The target is an acylphosphatase from a Vulcanimicrobiota bacterium. The site spans the stretch running into its last long strand, parts of the neighbouring strands and one face of a helix.

Target sequence: MRERRNVRIRGGVQGVFFRATVRRIASRYDVHGFVRNVGTDVVEIEAEGAAEVVNAFIADVLAHPPPGARIDDLRSEAVAVLRETGFCVKADLRMRAGE

The binder is an antibody Fv, with heavy (HC) and light (LC) chains numbered sequentially. Residues without a chain label belong to the target.

Starting design: VH: QVQLVQSGAEVKKPGSSVKVSCKASGGISYFRTAGWVRQAPGQGLEWVGSVDTDDGKTNYARKFQGRVTITADKSSNIAYMELTSLRFEDTAVYYCARLLRTLYDFDSDRHAYIMMVWGQGTTVTVSS VL: QSALTQPPSASGSPGQSVTISCTGTYNNDEYGDFVSWYQQHAGKVPKLMIFEASLRPSGVPDRFSGSKSGNTASLTVSGLQAEDEADYYCSSPLDPDDPFVFGGGTKLTVL

This is the structural model for those sequences.
């Protein structure tokens, strides 16, 4: 079954090649979506594909952060499938006012 | 690559105290929250408590409140668990663990711990 | 009484599927979202098998799967192998101030 998950990782995760690491890991999986920075301390990943492949990809990211990264908090949720192709680094998302 | 190495086995008398250490190496940035779990012979796993290594906030299981102190030295990447007024039933293997905190959402106080990496265990024996 | 109830034992023959339940005493739709499962072979340290009800860490065989329904989480071991004989523990938060409790454990025997 095709699923898409949004994953947010908070901590010392910016300025440590975290997004590049995520993209490199994604190249080993049949997953589609993106990774980007959010605010000053969050990396957001959306990953889409077969449910078990998406799960394995996310687990691999959590098991192999780049040197110097610190993962403090995790939030994960299922989101709507977009049938996206490819996996890319997206532009940074500023912290949303009033959120 | 993160490894947790605990101090060696301890034999203690009833009424005394024990302090177990847990040193983290490799990928040490993961050690914000350190946790402790014990297992008495032939019994299940039992949560003891945790410490946030950045701010020193602790969370202790109710059973151990008043007898346990969990601390951390951020500069050395060592977490400690001290248990006082030891009883025969405190005989157990004590495990430290690296915890990932998961949240319902980032604005929620509700969270859970995931025991990602475990130390090798420290056997504490309480006997007269 | 434990806030997380597991059957004390389960068994199956090689190649079969076995399901181990973990039932909370709280009637809360969010209960199962935070359930984790740990495997412990005799004399060994526990190992994380499933987290957030259904996510499987890298290196865990895909014959291990997790699910939830209501206040019950389930660990299913399909294609049962002799090496799956171990104790299995679920864990979950109790409330906002207690982020962690273990179930009583289930001894899985492979016949």
């Amino acid at each position: 079954m095709r699923e898409r998950r949004n994953v947010r990782i908070r901590g010392g995760v910016q300025g440590v090649f975290f997004r590049a690491t995520v993209r490199r890991i994604a190249s080993r999986y049949d997953v589609h979506g993106f990774v980007r920075n959010v605010g000053t301390d969050v990396v957001e990943i959306e990953a889409e594909g077969a449910a078990e492949v998406v799960n394995a990809f996310i687990a691999d990211v959590l098991a192999h952060p780049p040197p110097g990264a610190r993962i403090d908090d995790l939030r994960s949720e299922a989101v709507a499938v977009l049938r996206e192709t490819g996996f890319c680094v997206k532009a940074d998302l500023r912290m949303r006012a009033g959120e | 690559q993160v490894q947790l190495v605990q101090s060696g086995a301890e034999v203690k008398k009833p009424g005394s105290s024990v302090k177990v250490s847990c040193k983290a190496s490799g990928g040490i940035s993961y050690f914000r929250t350190a946790g402790w779990v014990r297992q008495a012979p032939g019994q299940g796993l039992e949560w003891v408590g945790s410490v946030d290594t950045d701010d020193g906030k602790t969370n202790y299981a109710r059973k151990f409140q008043g007898r346990v102190t969990i601390t951390a030295d951020k500069s050395s990447n060592i977490a400690y668990m001290e248990l006082t007024s030891l009883r025969f039933e405190d005989t157990a293997v004590y495990y430290c663990a690296r915890l990932l905190r998961t949240l319902y959402d980032f604005d929620s106080d509700r969270h859970a711990y995931i025991m990602m990496v475990w130390g090798q265990g420290t056997t504490v024996t309480v006997s007269s | 009484q434990s806030a997380l109830t597991q059957p004390p034992s389960a068994s199956g023959s090689p190649g079969q599927s076995v399901t181990i339940s973990c039932t909370g005493t709280y009637n809360n739709d969010e209960y199962g979202d935070f359930v984790s499962w740990y495997q412990q072979h005799a004399g060994k340290v526990p190992k994380l098998m499933i987290f957030e009800a259904s996510l499987r860490p890298s290196g865990v065989p895909d014959r291990f799967s997790g699910s939830k329904s209501g206040n019950t989480a389930s660990l299913t071991v399909s294609g049962l192998q002799a090496e799956d004989e171990a104790d299995y523990y679920c864990s979950s938060p109790l409330d906002p101030d207690d982020p962690f409790v273990f179930g009583g454990g289930t001894k899985l025997t492979v016949l």

All structures and binding outcomes here are computational predictions, not measurements. Each candidate is built on, and compared with, the best design so far, called the template.

Problem: What do HC Ile28→Thr and LC Pro57→Met do to the starting design?

Solution: Computed binding goes up, and this candidate becomes the template. In CDR-H1, HC Ile28 has no lasting contact, whereas threonine's hydroxyl suits the exposed target loop, and the new residue hydrogen-bonds to the Gly68 backbone. Nearby, HC Tyr30 gains packing on Arg70, while HC Ser29 loses its bond to Ala69. LC position 57 only grazes Ala59 either way. The new bond may help, but neither replacement is tested alone.

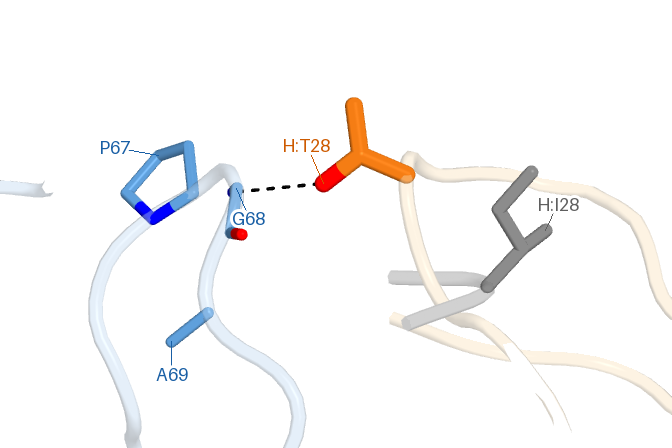
HC Ile28→Thr beside Pro67, Gly68 and Ala69, with the old binder laid onto the new pose, the old side chain gray, the new one orange and target residues blue. These views use one predicted model apiece and draw its polar contacts as dashes; a bond that most other predictions lack is treated as absent in the text.

Problem: How do HC Arg101→Glu and LC Met57→Phe fare?

Solution: The candidate ranks far lower, with no reliable docked structure. In the template's CDR-H3, HC Arg101 forms a salt bridge with Asp73 and backbone hydrogen bonds with Asp72 and Leu74. Glutamate would put a negative charge beside those aspartates, a plausible cost, though the LC replacement may contribute.

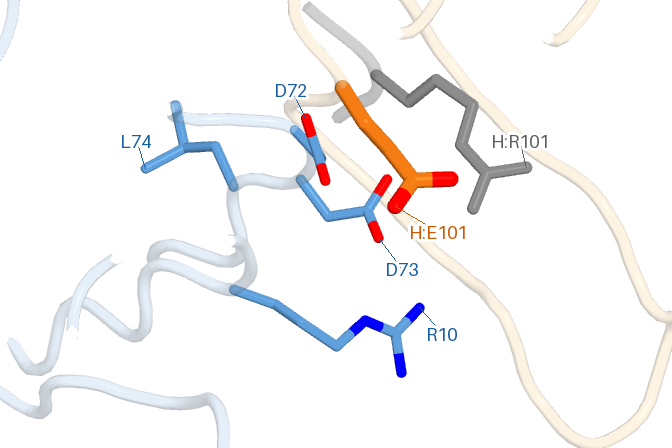
HC Arg101→Glu laid onto the template's pose, near Arg10, Asp72, Asp73 and Leu74.

Problem: What follows from HC Tyr30→Ala with HC Leu100→Phe?

Solution: Predicted binding is reduced. HC Ala30 makes a backbone hydrogen bond with Ile71 but gives up the tyrosine's packing on Arg70. HC Phe100 lies against Ile71, Asp72 and Leu74, where leucine met Asp73 and Leu74. Losing the ring at one position or adding bulk at the other could be responsible.

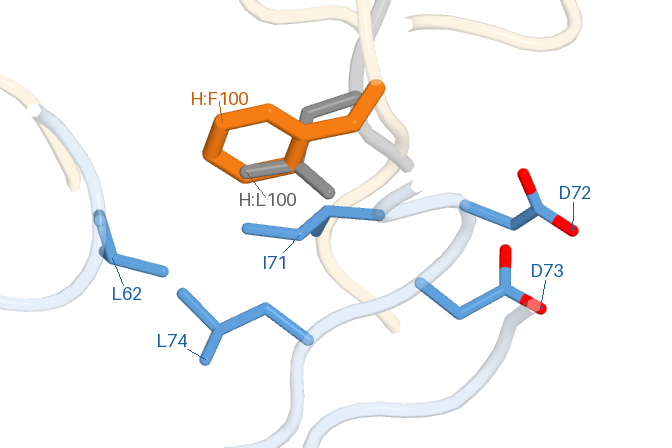
HC Leu100→Phe among Leu62 and Ile71 to Leu74.

Problem: What is the effect of HC Phe31→Trp and HC Thr102→Leu?

Solution: The pair is predicted to stabilize the complex, and both enter the template. HC Thr102 only skims Leu74, while the longer, nonpolar leucine settles against it, a natural hydrophobic match. HC Trp31 just reaches Arg70, where phenylalanine had no consistent partner. The credit cannot be divided between them.

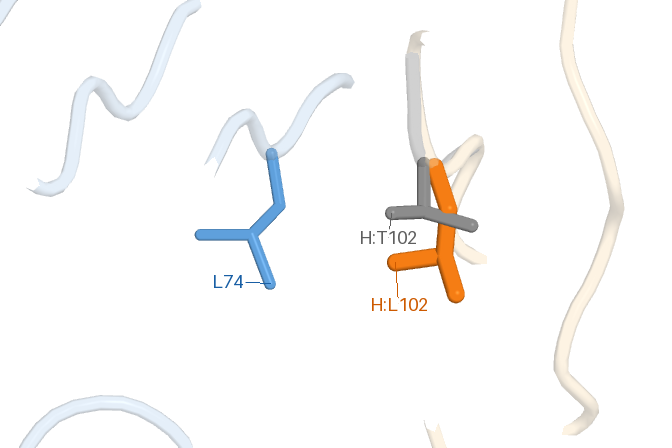
HC Thr102→Leu next to Leu74.

Problem: What happens with LC Arg56→Tyr?

Solution: Computed binding goes down. In CDR-L2, LC Arg56 forms a salt bridge with Glu52 on the target's helix. Uncharged tyrosine cannot replace it and only brushes Asn55 and Ala59. LC Ser54 gains a hydrogen bond to Asn55, but this single replacement suggests that the charge pair is worth more.

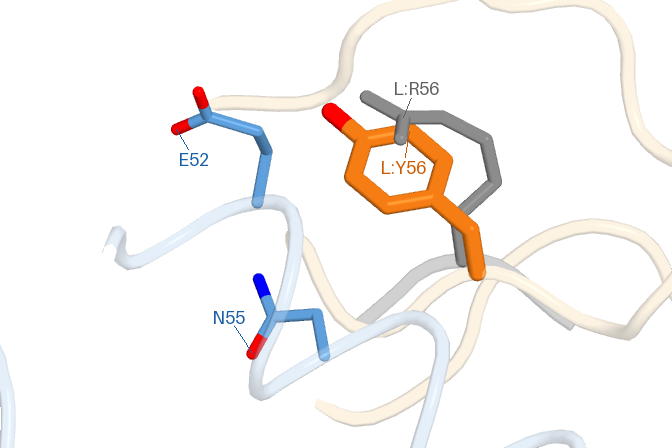
LC Arg56→Tyr near Glu52 and Asn55.

Problem: How do HC Trp31→Leu and HC Leu102→Glu compare with the template?

Solution: Predicted binding is essentially unchanged, so the template stays. HC Leu31 loses the faint touch on Arg70, and HC Glu102 hardly meets Leu74. HC Thr28 regains its bond to Gly68, which might compensate. Still, the result cautions against treating packing at HC position 102 as essential.

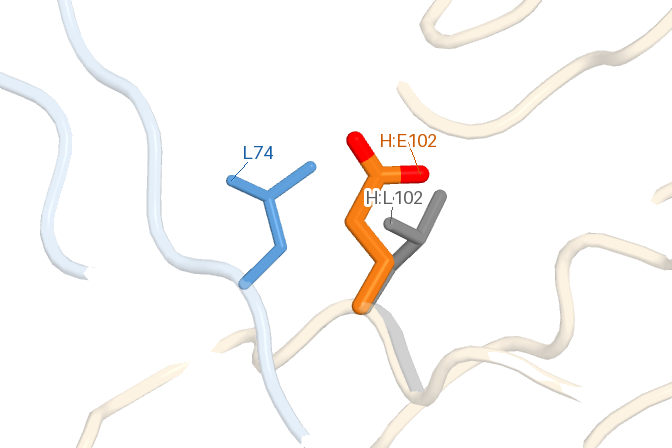
HC Leu102→Glu next to Leu74.

Problem: What comes of HC Leu100→Arg with HC Phe106→Ile?

Solution: Computed binding drops steeply, and no dependable pose emerges. In the template, HC Leu100 lies along Ile71 to Leu74, and HC Phe106 rests on Arg8, Arg10, Val42 and Arg75. Arginine would bring charge against a partly hydrophobic patch, while isoleucine lacks the flat ring that suits arginine neighbours. Either could explain the drop.

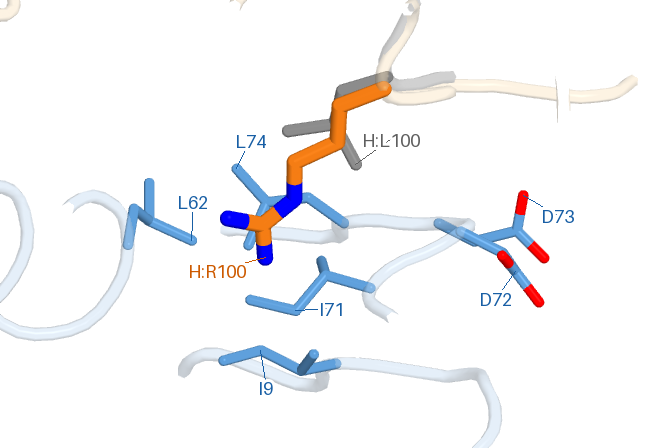
HC Leu100→Arg laid onto the template's pose, among Ile9, Leu62 and Ile71 to Leu74.

Problem: Where do HC Leu102→Ile and HC Tyr104→Trp rank?

Solution: About level with the template, which is kept. Isoleucine covers Leu74 as leucine does. HC Trp104 hydrogen-bonds to Arg75, which tyrosine only grazed, but it does so through its backbone, so the larger ring may add little.

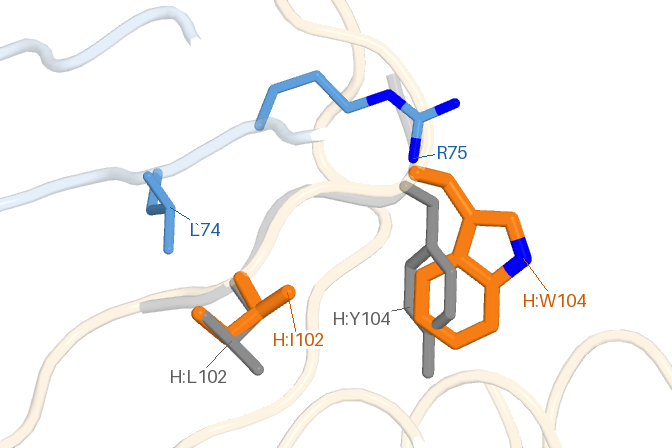
HC Leu102→Ile and HC Tyr104→Trp beside Leu74 and Arg75.

Problem: What do HC Arg32→Lys and HC Arg101→Thr do?

Solution: They are predicted to weaken binding greatly, leaving the pose uncertain. HC Arg32 packs against Asp72 in the template, and lysine keeps its charge but changes its shape. Threonine at HC position 101 is too short and neutral to form the salt bridge with Asp73, which is a likely part of the loss.

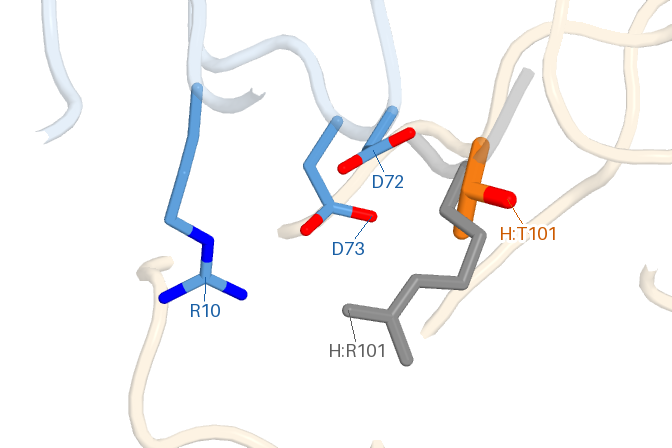
HC Arg101→Thr near Arg10, Asp72 and Asp73.

Problem: How does the complex respond to HC Tyr30→Glu and HC Leu103→Ile?

Solution: The candidate ranks lower. HC Glu30 still lies against Arg70, and HC Ile103 keeps both the packing on Asp73 and the backbone bond with Leu74. With so much preserved, the contacts do not explain the decline.

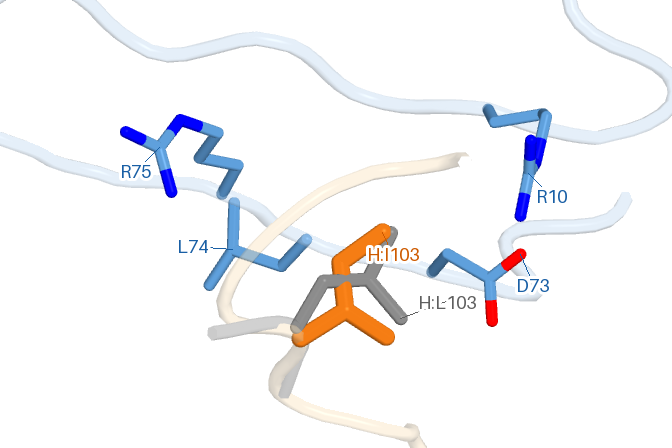
HC Leu103→Ile among Arg10, Asp73, Leu74 and Arg75.

Problem: What results from HC Leu100→Phe with HC Arg101→Asn?

Solution: Predicted binding is sharply reduced, with no trustworthy placement on the target. HC Phe100, replacing the leucine along Ile71 to Leu74, allowed a docked structure in an earlier candidate. Suspicion therefore falls on asparagine, which, like glutamate and threonine, offers Asp73 no positive charge.

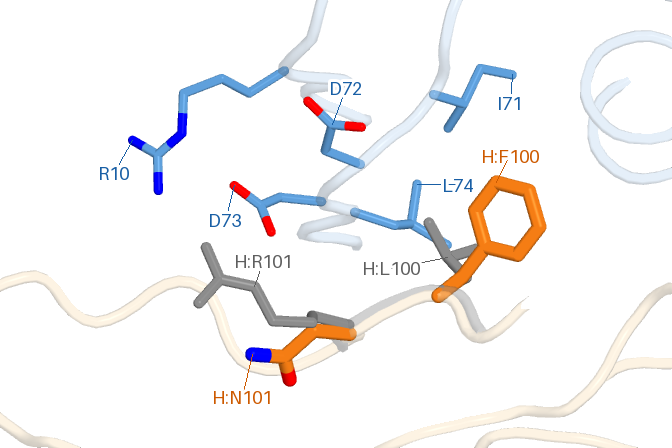
HC Leu100→Phe and HC Arg101→Asn laid onto the template's pose, near Arg10 and Ile71 to Leu74.

Problem: What about HC Arg32→Tyr and HC Leu102→Phe?

Solution: They are predicted to destabilize the complex severely, and the docking becomes unreliable. Tyrosine removes a positive charge beside Asp72, and phenylalanine puts a rigid ring where leucine meets Leu74. Lost charge or crowding could be the cause.

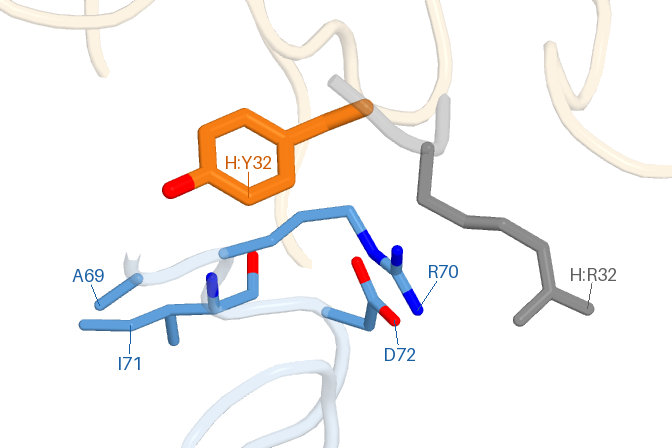
HC Arg32→Tyr laid onto the template's pose, beside Ala69 to Asp72.

Problem: What does LC Leu55→Met do?

Solution: Predicted binding is improved, giving a new template. Leucine in this CDR-L2 position rests on Asn55, while methionine reaches Ile58 as well. Its flexible, unbranched chain probably fits further along the helix to that hydrophobic partner. The heavy chain also shifts, gaining backbone bonds with Gly68 and Ala69 as HC Leu100 leaves Ile71 and Asp72.

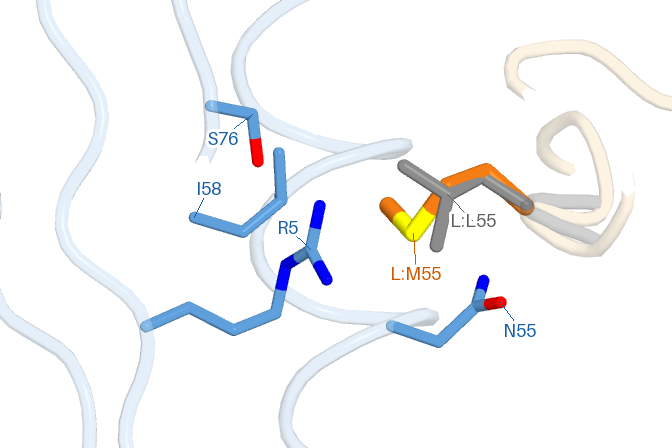
LC Leu55→Met among Arg5, Asn55, Ile58 and Ser76.

Problem: How do HC Leu100→Ile and LC Glu52→Gln perform?

Solution: The candidate ranks higher, and both replacements are carried forward. HC Ile100 packs on Ile71 and Asp73, where leucine met Asp73 and Leu74. LC Gln52 gives up a salt bridge with Arg5 but rests on Ser76 and hydrogen-bonds to its backbone, which suits an amide able to donate a hydrogen. The recent bonds with Gly68 and Ala69 disappear. Either replacement could account for the gain.

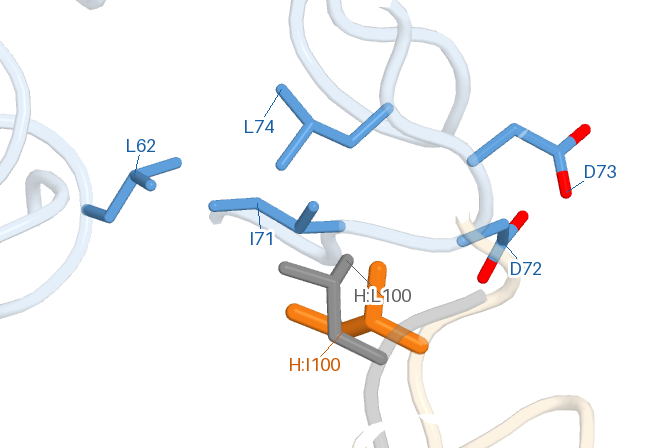
HC Leu100→Ile among Leu62 and Ile71 to Leu74.

Problem: What is the outcome of HC Leu103→Tyr with HC Phe106→Leu?

Solution: Computed binding falls a long way, and no convincing pose is found. Tyrosine adds bulk where HC Leu103 sits on Asp73 and bonds to the Leu74 backbone. Leucine, like isoleucine earlier, removes the HC Phe106 ring from Val42 and the three arginines. That ring probably matters, though it is never replaced alone.

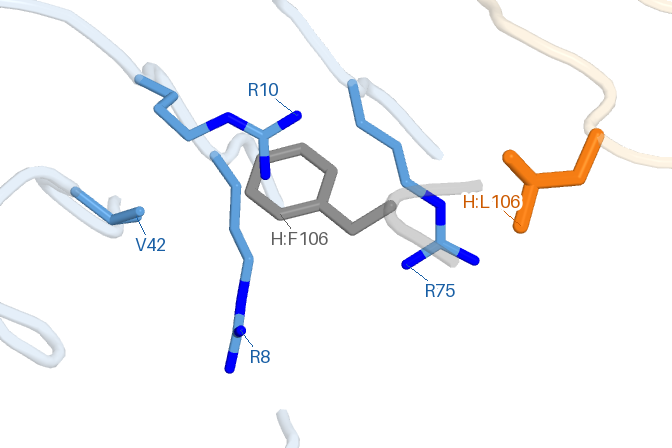
HC Phe106→Leu laid onto the template's pose, among Arg8, Arg10, Val42 and Arg75.

Problem: What do HC Asp105→Phe and LC Ser58→Gly bring?

Solution: They are predicted to weaken binding considerably. HC position 105 only brushes Arg75 either way, though a potentially helpful negative charge is gone. Glycine loses most of serine's contact with Ala59 and may loosen the loop, as LC Arg56 drops a backbone bond to Asn55. HC Ile100 also leaves Asp73. These modest changes only partly explain so large a fall.

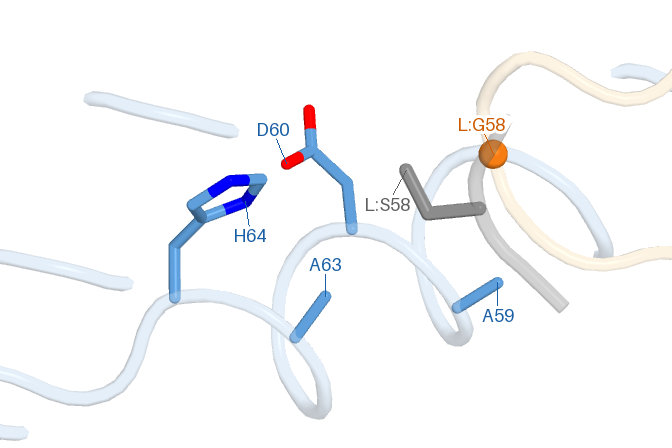
LC Ser58→Gly near Ala59, Asp60, Ala63 and His64.

The best design is the template that gained HC Leu100→Ile and LC Glu52→Gln. It also carries HC Ile28→Thr, HC Phe31→Trp, HC Thr102→Leu, LC Leu55→Met and LC Pro57→Met. It ranks far above the start, with a confidently predicted interface.

Final design: VH: QVQLVQSGAEVKKPGSSVKVSCKASGGTSYWRTAGWVRQAPGQGLEWVGSVDTDDGKTNYARKFQGRVTITADKSSNIAYMELTSLRFEDTAVYYCARLIRLLYDFDSDRHAYIMMVWGQGTTVTVSS VL: QSALTQPPSASGSPGQSVTISCTGTYNNDEYGDFVSWYQQHAGKVPKLMIFQASMRMSGVPDRFSGSKSGNTASLTVSGLQAEDEADYYCSSPLDPDDPFVFGGGTKLTVL

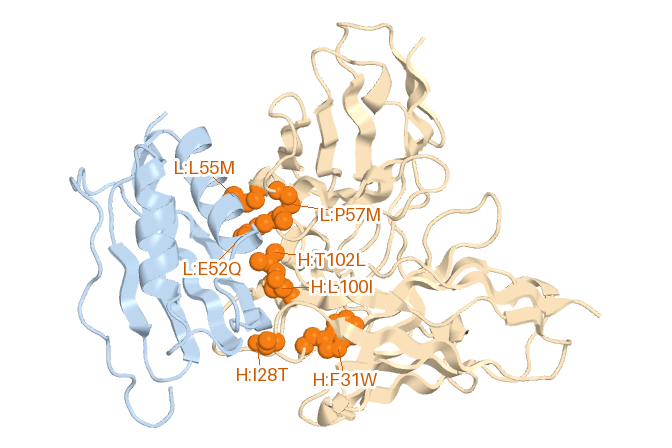
The final complex, with the target pale blue, the binder pale orange and side chains that differ from the start as orange spheres.

So what does this target want? The predictions favor a CDR-H3 that bonds backbone to backbone with Asp72 and Leu74, with HC Arg101 paired to Asp73 and the HC Phe106 ring against Val42 and the surrounding arginines. They favor medium aliphatic side chains at HC positions 100 and 103, while HC positions 102 and 104 seem more tolerant. In CDR-H1, the preferred designs keep HC Tyr30 on Arg70 and HC Arg32 on Asp72.

On the light chain, the predictions favor LC Arg56 opposite Glu52, a flexible hydrophobic LC Met55 reaching Ile58, an amide at LC position 52 beside Ser76, and LC Ser58 against Ala59. They argue against removing the three interface arginines, swapping the HC Phe106 ring for an aliphatic chain, or adding rings at HC positions 100, 102, 103 and 105, although most of that evidence comes from paired replacements.